Reading a nanobody interface through its substitutions

A phenylalanine sits on a strand of the target, offering an aromatic ring beside a polar loop of arginine, glycine and asparagine. It is the landmark of this site on a pyridoxamine 5'-phosphate oxidase-like domain-containing protein from Enterococcus. The binder is a 116-residue nanobody. None of its variants has been made or tested, and both the structures and the binding effects are computed.

Target sequence: MTTVEAFKKIMDEQTEIALATSVEGVPNVRIVSFFYDELKKCLFFSTFRGNEKIIEFQKNSNVAFTTIPTENTNHVRVHYAQVKKSECTVYDVAEQWIKKIPSYEENIKQAGAMLELYEIHFTEAIVILGMSSRQTIQL

Starting nanobody: QLQLVESGGGLVQAGGSLRLSCTASGSSYRWGWFRQGPGKEREFVAVIELDKGSTYYVDSVKGRFTISRDNAKNTLYLQMNSLKSEDTAVYYCAAGWTVEHFFQYWGKGTRVTVSS

In silico complex, binder last:
């Protein structure tokens, strides 16, 4: 399995990232659900309108993240990424959300009008496979 | 299993106020209120999250309703002011732990009737 194939597998299988922000040198971090769009080469996540992280993004769009492994130690880390508000709504991408995370259908039904969709764009990722493999890929 | 028990519903005149309470058997990351009016689907009203106590309201109640919590009592509140007939509904307390499943646990509801 190539490193690019491992990247795609991790991004398809893992459902959460720890998303790091920084404002004037003060870091913050939280967990969000996500899906990765291979065609657009970006990560999507949603958050409630007015959430603190949105204010942080507006002040500093530089972000970093790690995926959160569940069964092993395989994960993806991204040091240098940009976050922006998507032109799409959660309704526009609902099929992709639900395919990956079936429970997200209920989230959209319950709260979709209160959710805003965000994109994370990056060109480089670190793929970590177990204790002995750490490879960087260009996207 | 998280258990949620609502109280404080009743009959109130338009323009009046009412405070709903929800006691929980444990803590939750996300805690909120939904309501279901006659012949309508259940709709989001307000939510509070554990992080910094971030709150979000549906537009129709913003400025009139205030969600809050008392961690020592494991109790969620909804202060409802300037009540209107369209606020008539069964109000449900709801809670969730994860970012993948927003609301997993639900109370049985408390009825609010706003008369003119």
């Amino acid at each position: 399995m190539t490193t690019v194939e491992a990247f795609k597998k991790i991004m398809d299988e893992q459902t959460e990232i720890a998303l790091a922000t920084s404002v004037e040198g003060v870091p913050n971090v939280r967990i969000v659900s996500f899906f990765y769009d291979e065609l657009k080469k970006c990560l999507f996540f949603s958050t409630f309108r007015g959430n603190e992280k949105i204010i942080e993004f507006q002040k500093n769009s530089n972000v970093a993240f790690t995926t959160i492994p569940t069964e092993n130690t395989n994960h993806v880390r991204v040091h240098y990424a940009q976050v922006k508000k998507s032109e799409c709504t959660v309704y526009d991408v609902a099929e992709q959300w639900i395919k990956k995370i079936p429970s997200y259908e209920e989230n959209i039904k319950q709260a979709g009008a209160m959710l805003e969709l965000y994109e994370i764009h990056f060109t480089e990722a670190i793929v970590i496979l177990g204790m002995s493999s750490r490879q960087t890929i260009q996207l | 299993q998280l258990q949620l028990v609502e109280s404080g519903g009743g009959l109130v005149q338009a323009g009046g106020s009412l405070r709903l309470s929800c006691t929980a058997s444990g803590s939750s990351y996300r805690w909120g209120w939904f309501r279901q009016g006659p012949g309508k689907e259940r709709e989001f009203v307000a939510v509070i999250e554990l992080d910094k106590g971030s709150t979000y309201y549906v537009d129709s109640v913003k400025g009139r309703f205030t969600i809050s919590r008392d961690n020592a009592k494991n109790t969620l509140y909804l202060q409802m002011n300037s009540l209107k007939s369209e606020d008539t509904a069964v109000y449900y307390c709801a809670a969730g732990w994860t970012v993948e499943h927003f609301f997993q646990y639900w109370g049985k509801g408390t009825r609010v009737t706003v008369s003119s």

Numbering runs sequentially along each chain and follows no antibody scheme. Each variant is compared with the baseline, the best design up to that point.

The binder's Tyr56 lies against target Phe48, Arg49, Gly50 and Asn51, and hydrogen bonds to Asn51. Does the nanobody attach better after Tyr56Phe?

Result: No, it is predicted to attach about as before, and Tyr56 stays. Phe56 keeps only the Arg49 contact, while binder Trp106 picks up target Gln110. The hydroxyl appears dispensable here.

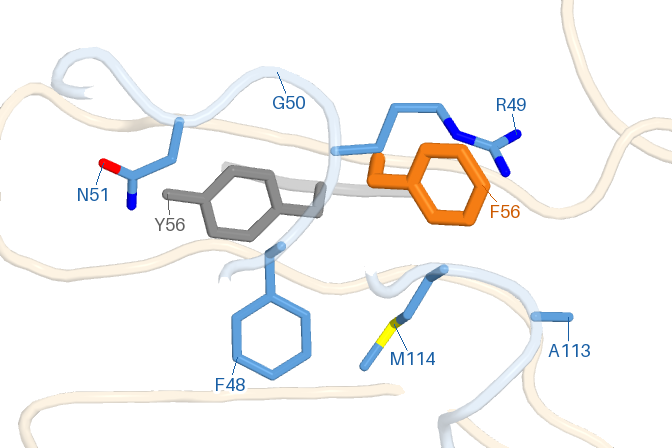
Tyr56Phe near target Phe48, Arg49, Gly50 and Asn51, with the old side chain gray, the new one orange and target residues blue. Each close-up shows one of several predicted models, with close polar atoms joined by dashes; the discussion ignores those that don't recur across predictions.

Binder Lys52 rests against target Glu52 and forms a salt bridge with it. How does Lys52Asp affect the bound state?

Result: The modelled bound state is stabilised, and Asp52 enters the baseline. The salt bridge gives way to two neighbouring negative charges, so local chemistry does not explain the gain. Changes elsewhere may contribute: binder Asp51 is no longer close to the like charge of target Glu52, and binder His101 gains a hydrogen bond to target Glu106.

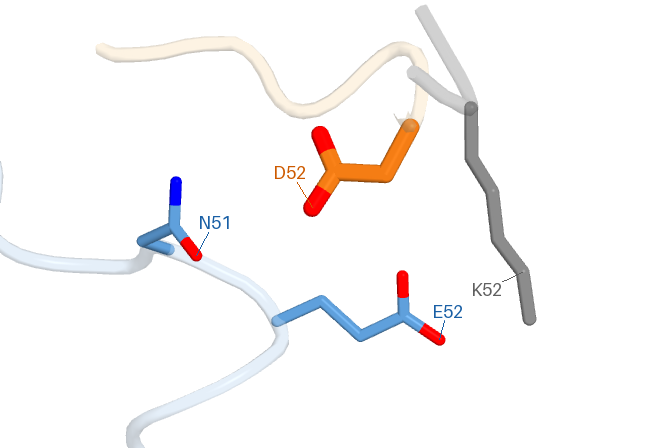
Lys52Asp beside target Asn51 and Glu52.

Binder Glu100 hydrogen bonds to target Thr15, touches Ile101 and the similarly charged Glu16, and makes backbone hydrogen bonds to Ser103 and Asn107. If the baseline acquires Glu100Gln, which way does binding move?

Result: Probably nowhere; the prediction stays flat and Glu100 remains. Gln100 keeps those contacts and replaces the charge conflict with a hydrogen bond to Glu16. Losing the bond between binder His101 and target Glu106 may offset that benefit.

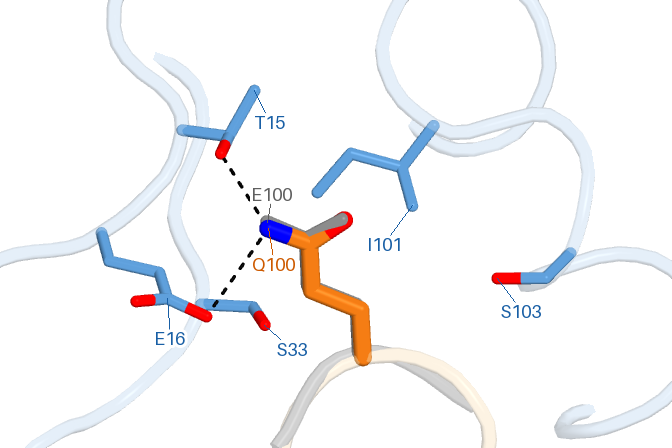
Glu100Gln among target Thr15, Glu16, Ile101 and Ser103.

Binder Phe102 nestles among target Phe48, Tyr104, Asn107 and Leu115, with a backbone hydrogen bond to Asn107. Does Phe102Tyr weaken the interaction?

Result: Yes, the predicted interaction weakens, so Phe102 is kept. Tyr102 gains a hydrogen bond to target Ser46 but loses contact with Phe48 and Tyr104. Accommodating the hydroxyl probably draws the ring away from its aromatic partners.

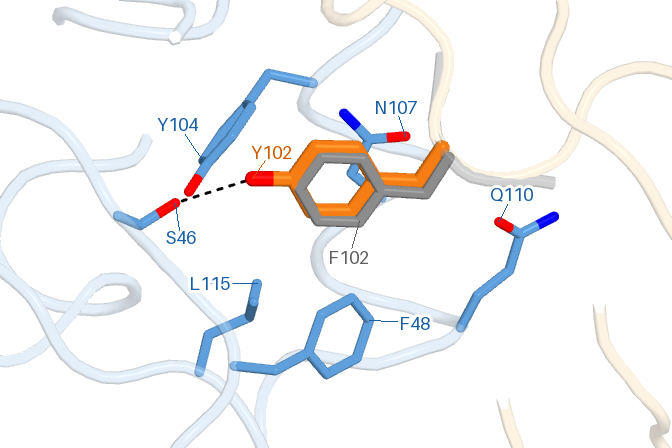
Phe102Tyr with target Ser46, Phe48, Tyr104, Asn107 and Leu115.

The binder's Arg30 only grazes target Phe48. What is the binding consequence of Arg30Met?

Result: Decline, predicted to be large, and Arg30 stays. Met30 makes fuller contact with Phe48, but binder Val99 loses target Ile31, and binder His101 loses target Ser103 and Glu106. The arginine may help position the loop that carries those two binder residues.

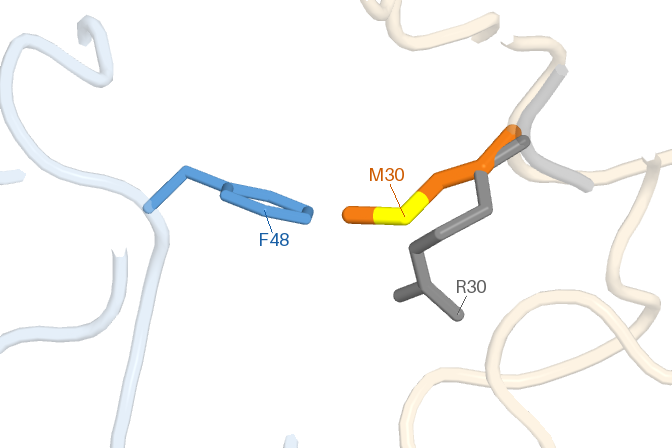
Arg30Met next to target Phe48.

Binder His101 touches target Ser103 and hydrogen bonds to Glu106. Is His101Phe an upgrade over the baseline?

Result: No, it is a large downgrade in predicted binding and is set aside. Phe101 still touches Ser103, but its ring cannot supply the hydrogen bond. Next door, binder Glu100 loses its bonds to target Thr15 and Ser103, suggesting that the disturbance spreads along the loop.

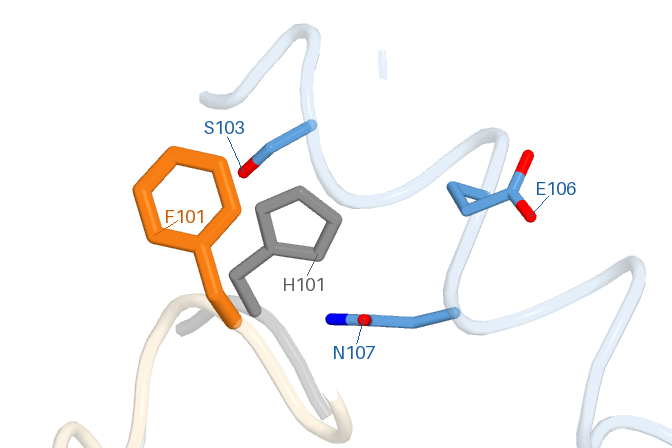
His101Phe near target Ser103, Glu106 and Asn107.

With Asp52 in the baseline, binder Tyr56 hydrogen bonds to target Arg49 and lies against Arg49 and Met114. Does Tyr56Phe make the nanobody attach better in this setting?

Result: No, computed attachment is about the same, and the baseline stands. Phe56 gives up the hydrogen bond, keeps both packing partners and adds target Phe48. Again, the ring alone seems sufficient.

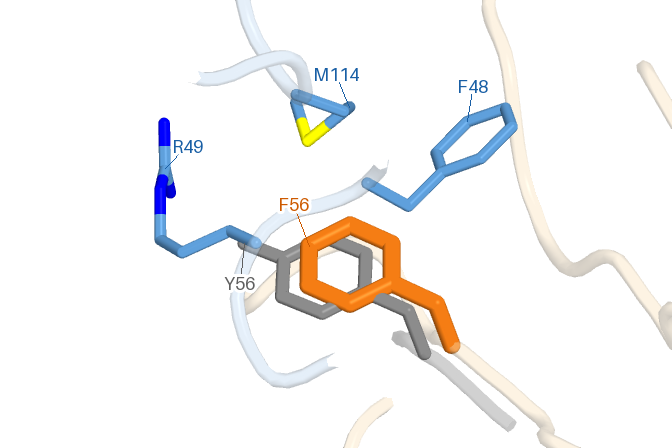
Tyr56Phe with target Phe48, Arg49 and Met114.

Binder Asp52 sits near the matching negative charge of target Glu52. What does Asp52Arg do to the bound state?

Result: The bound state is predicted to be destabilised, so Asp52 stays. Arg52 leans on Glu52 without forming a salt bridge, although binder Asp59 gains one with target Arg49. The contacts do not account for the decline, but lysine and arginine both trail aspartate, suggesting that long, positive side chains suit this position poorly.

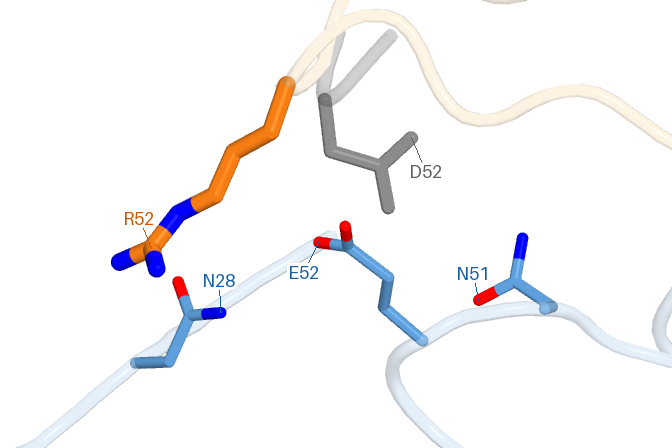
Asp52Arg near target Asn28, Asn51 and Glu52.

The ring of binder Phe102 contacts target Phe48, Tyr104, Asn107 and Leu115. Where would binding go with Phe102Ser?

Result: Downward, most likely, and by a wide computed margin. Phe102 is retained. The serine variant cannot be placed reliably on the target, so its contacts are unknown. A small polar side chain presumably leaves this largely hydrophobic pocket unfilled.

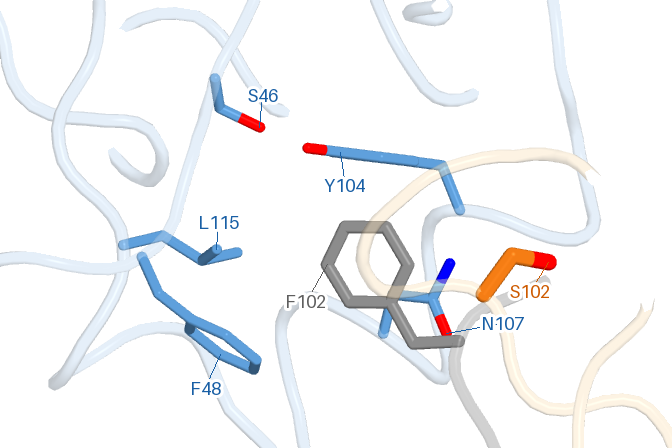
Phe102Ser among target Phe48, Tyr104, Asn107 and Leu115.

Binder Glu49 makes only glancing contact with target Phe48 and Asn51. Does Glu49Thr weaken the interaction?

Result: Yes, the modelled interaction is far weaker, and Glu49 remains. Thr49 has no consistent target contact, and the nanobody shifts. Some new contacts form, but binder Val99 loses target Val32 and binder Glu100 loses its bond to target Thr15. Glutamate may help set the binding orientation in a way that the shorter, branched threonine cannot.

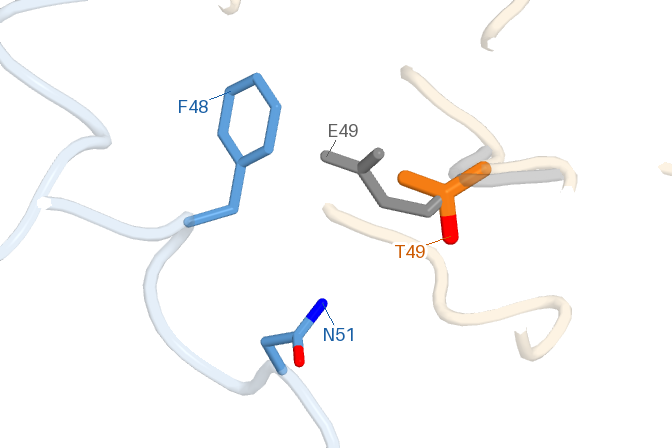
Glu49Thr beside target Phe48 and Asn51.

Arg30Phe puts an aromatic ring where the binder's arginine brushes target Phe48. Which word describes the effect on binding?

Result: Decline, and a steep one in the prediction, so Arg30 is kept. Phe30 finds no lasting target partner, and binder His101 loses its bond to target Glu106. Both hydrophobic replacements lose that bond, which hints that arginine's charge or hydrogen bonding supports the binding loop.

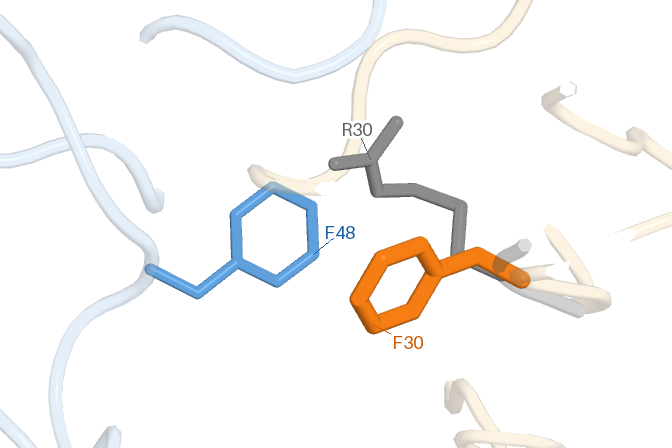
Arg30Phe with target Phe48.

Binder Trp97 has no persistent contact with the target. Is Trp97Thr an upgrade for binding?

Result: Yes, it is a predicted upgrade, and Thr97 joins Asp52 in the baseline. Threonine makes no steady contact either, but binder Glu49 now settles against target Phe48. Removing a bulky ring may let nearby residues sit more comfortably, though the contacts offer little explanation.

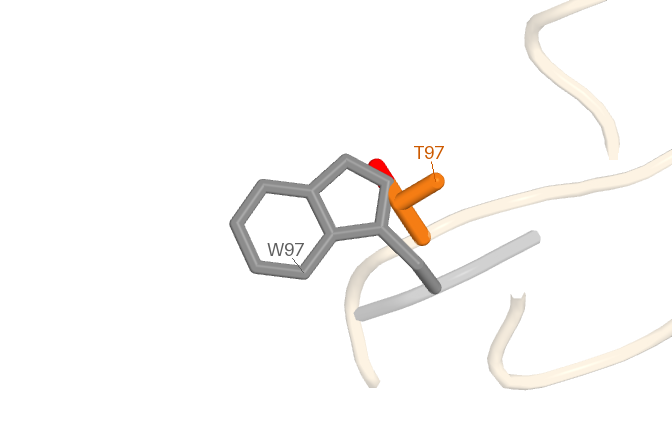
Trp97Thr, with no target residue close enough to be drawn.

Binder Glu100 still hydrogen bonds to target Thr15, touches Ile101 and lies near the negative Glu16. Does the nanobody attach better with Glu100Leu?

Result: No, it is expected to attach less well, and Glu100 stays. Leu100 removes the charge conflict and keeps the Ile101 contact and the backbone bonds to target Ser103 and Asn107. It cannot hydrogen bond to Thr15, however, which is the likely cost. New contacts between binder Phe103 and target Gln110 apparently do not compensate.

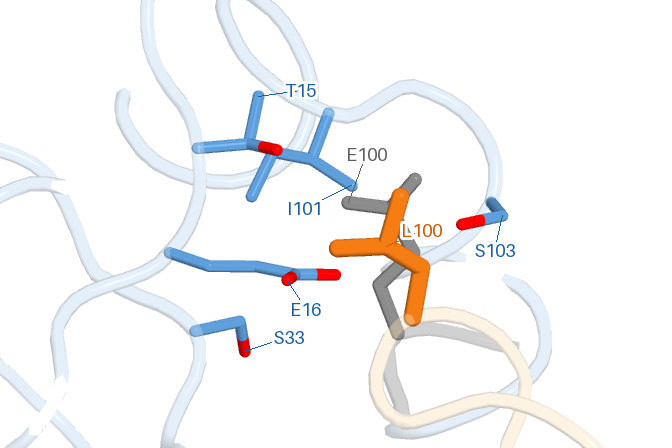
Glu100Leu near target Thr15, Glu16, Ile101 and Ser103.

Glu100Gln, now alongside Thr97, swaps the binder's acid beside target Thr15, Glu16 and Ile101 for an amide. How does the bound state respond?

Result: Its computed stability is essentially unaltered, and the baseline keeps Glu100. Gln100 hydrogen bonds to both Thr15 and Glu16 and preserves the backbone bonds. Taken with leucine, this suggests that a polar group reaching Thr15 matters more than its charge.

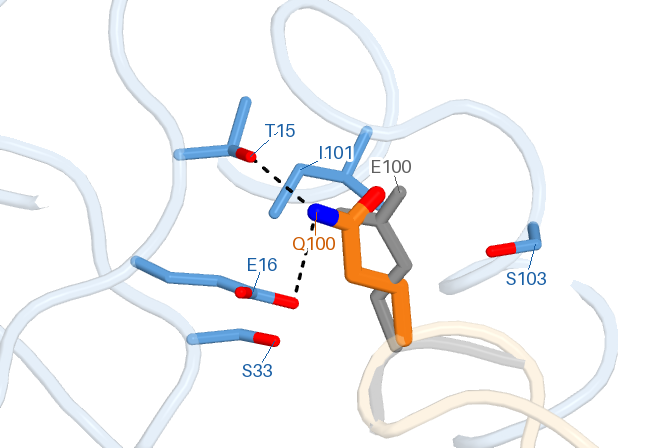
Glu100Gln beside target Thr15, Glu16, Ile101 and Ser103.

Binder Val47 rests on target Phe48. If the baseline takes on Val47Tyr, in which direction does binding move?

Result: Downward, according to the prediction, so Val47 remains. Tyr47 keeps the Phe48 contact and adds a hydrogen bond to the backbone of target Arg49. Binder Arg30 also gains contact with Phe48, but binder Phe44, Glu49 and Tyr56 all lose it. The larger side chain probably crowds its neighbours off the ring.

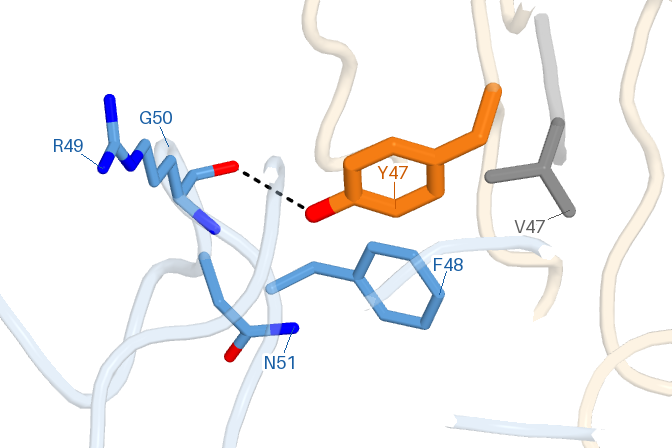
Val47Tyr with target Phe48, Arg49, Gly50 and Asn51.

Binder Ser54 just skims target Asn51. Does Ser54Gly weaken the interaction?

Result: No, the predicted interaction tightens, and Gly54 is carried forward. Glycine has no steady target contact of its own. However, binder Asp51 gains a salt bridge to target Lys53, and binder Asp52 trades its charge conflict with target Glu52 for packing and a hydrogen bond to that residue's backbone. Glycine's flexibility plausibly lets the loop turn both aspartates toward better partners.

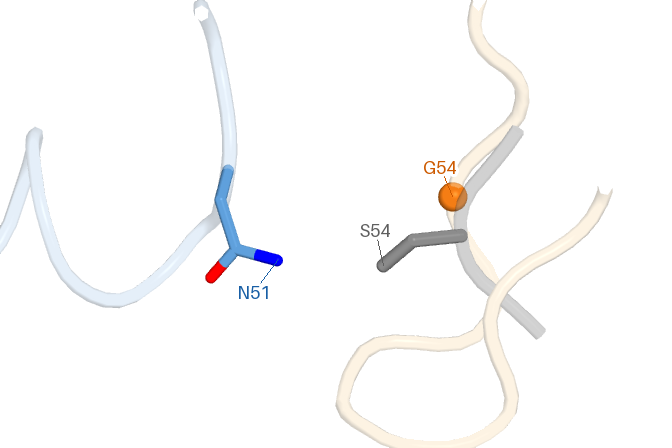
Ser54Gly next to target Asn51.

Binder Glu49 now lies against target Phe48 and hydrogen bonds to Asn51. What does Glu49Met mean for binding?

Result: Decline is the prediction, and Glu49 stays. Met49 keeps the Phe48 contact but loses the hydrogen bond, and binder Asp51 and Asp52 lose their links to target Lys53 and Glu52. As the threonine variant also suggests, glutamate's reach and polar tip may organise this part of the interface.

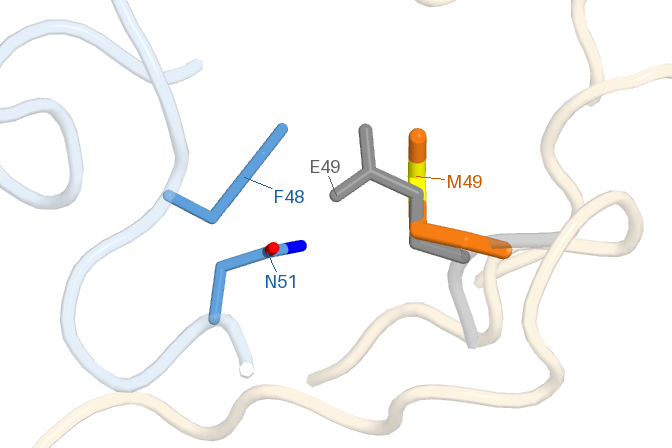
Glu49Met near target Phe48 and Asn51.

The best design overall is Lys52Asp/Ser54Gly/Trp97Thr. Its predicted binding is far better than that of the start, and its interface is modelled with confidence.

Final sequence: QLQLVESGGGLVQAGGSLRLSCTASGSSYRWGWFRQGPGKEREFVAVIELDDGGTYYVDSVKGRFTISRDNAKNTLYLQMNSLKSEDTAVYYCAAGTTVEHFFQYWGKGTRVTVSS

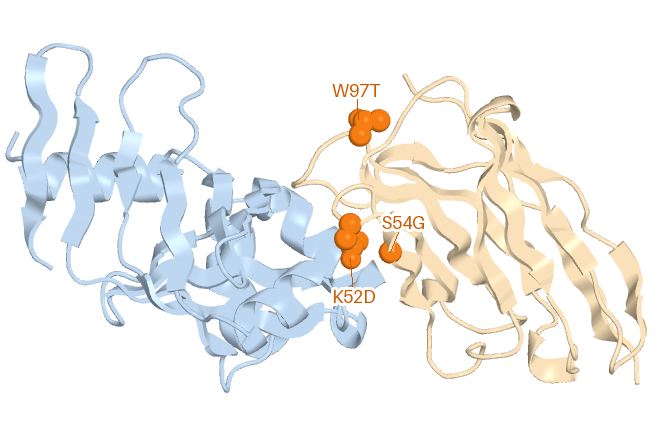
The whole final complex, with the target pale blue, the binder pale orange and the side chains that differ from the start as orange spheres.

The predictions favor a binder whose residues 99 to 102 carry one side of the interface. Val99 lies on target Ile31 and Val32. Position 100 needs a polar side chain that reaches target Thr15, with glutamate and glutamine serving about equally and leucine less well. Histidine is strongly preferred to phenylalanine at 101, beside target Ser103. Position 102 calls for phenylalanine against target Tyr104, Asn107 and Leu115, where tyrosine fares worse and serine far worse.

Around target Phe48, the predictions favor shared packing by binder Phe44, a compact Val47, Glu49 and either tyrosine or phenylalanine at 56. Facing target Asn51, Glu52 and Lys53, they favor an acidic, flexible binder loop with Asp51, Asp52 and Gly54. At binder position 97, which makes no steady target contact, threonine is preferred to tryptophan.

On the same computed evidence, a binder should avoid a long positive side chain at 52, a bulky ring at 47, hydrophobic replacements for Arg30, and threonine or methionine at 49. Arg30 and Glu49 are worth keeping even in models where they hardly reach the target, because they appear to hold other contacts in place.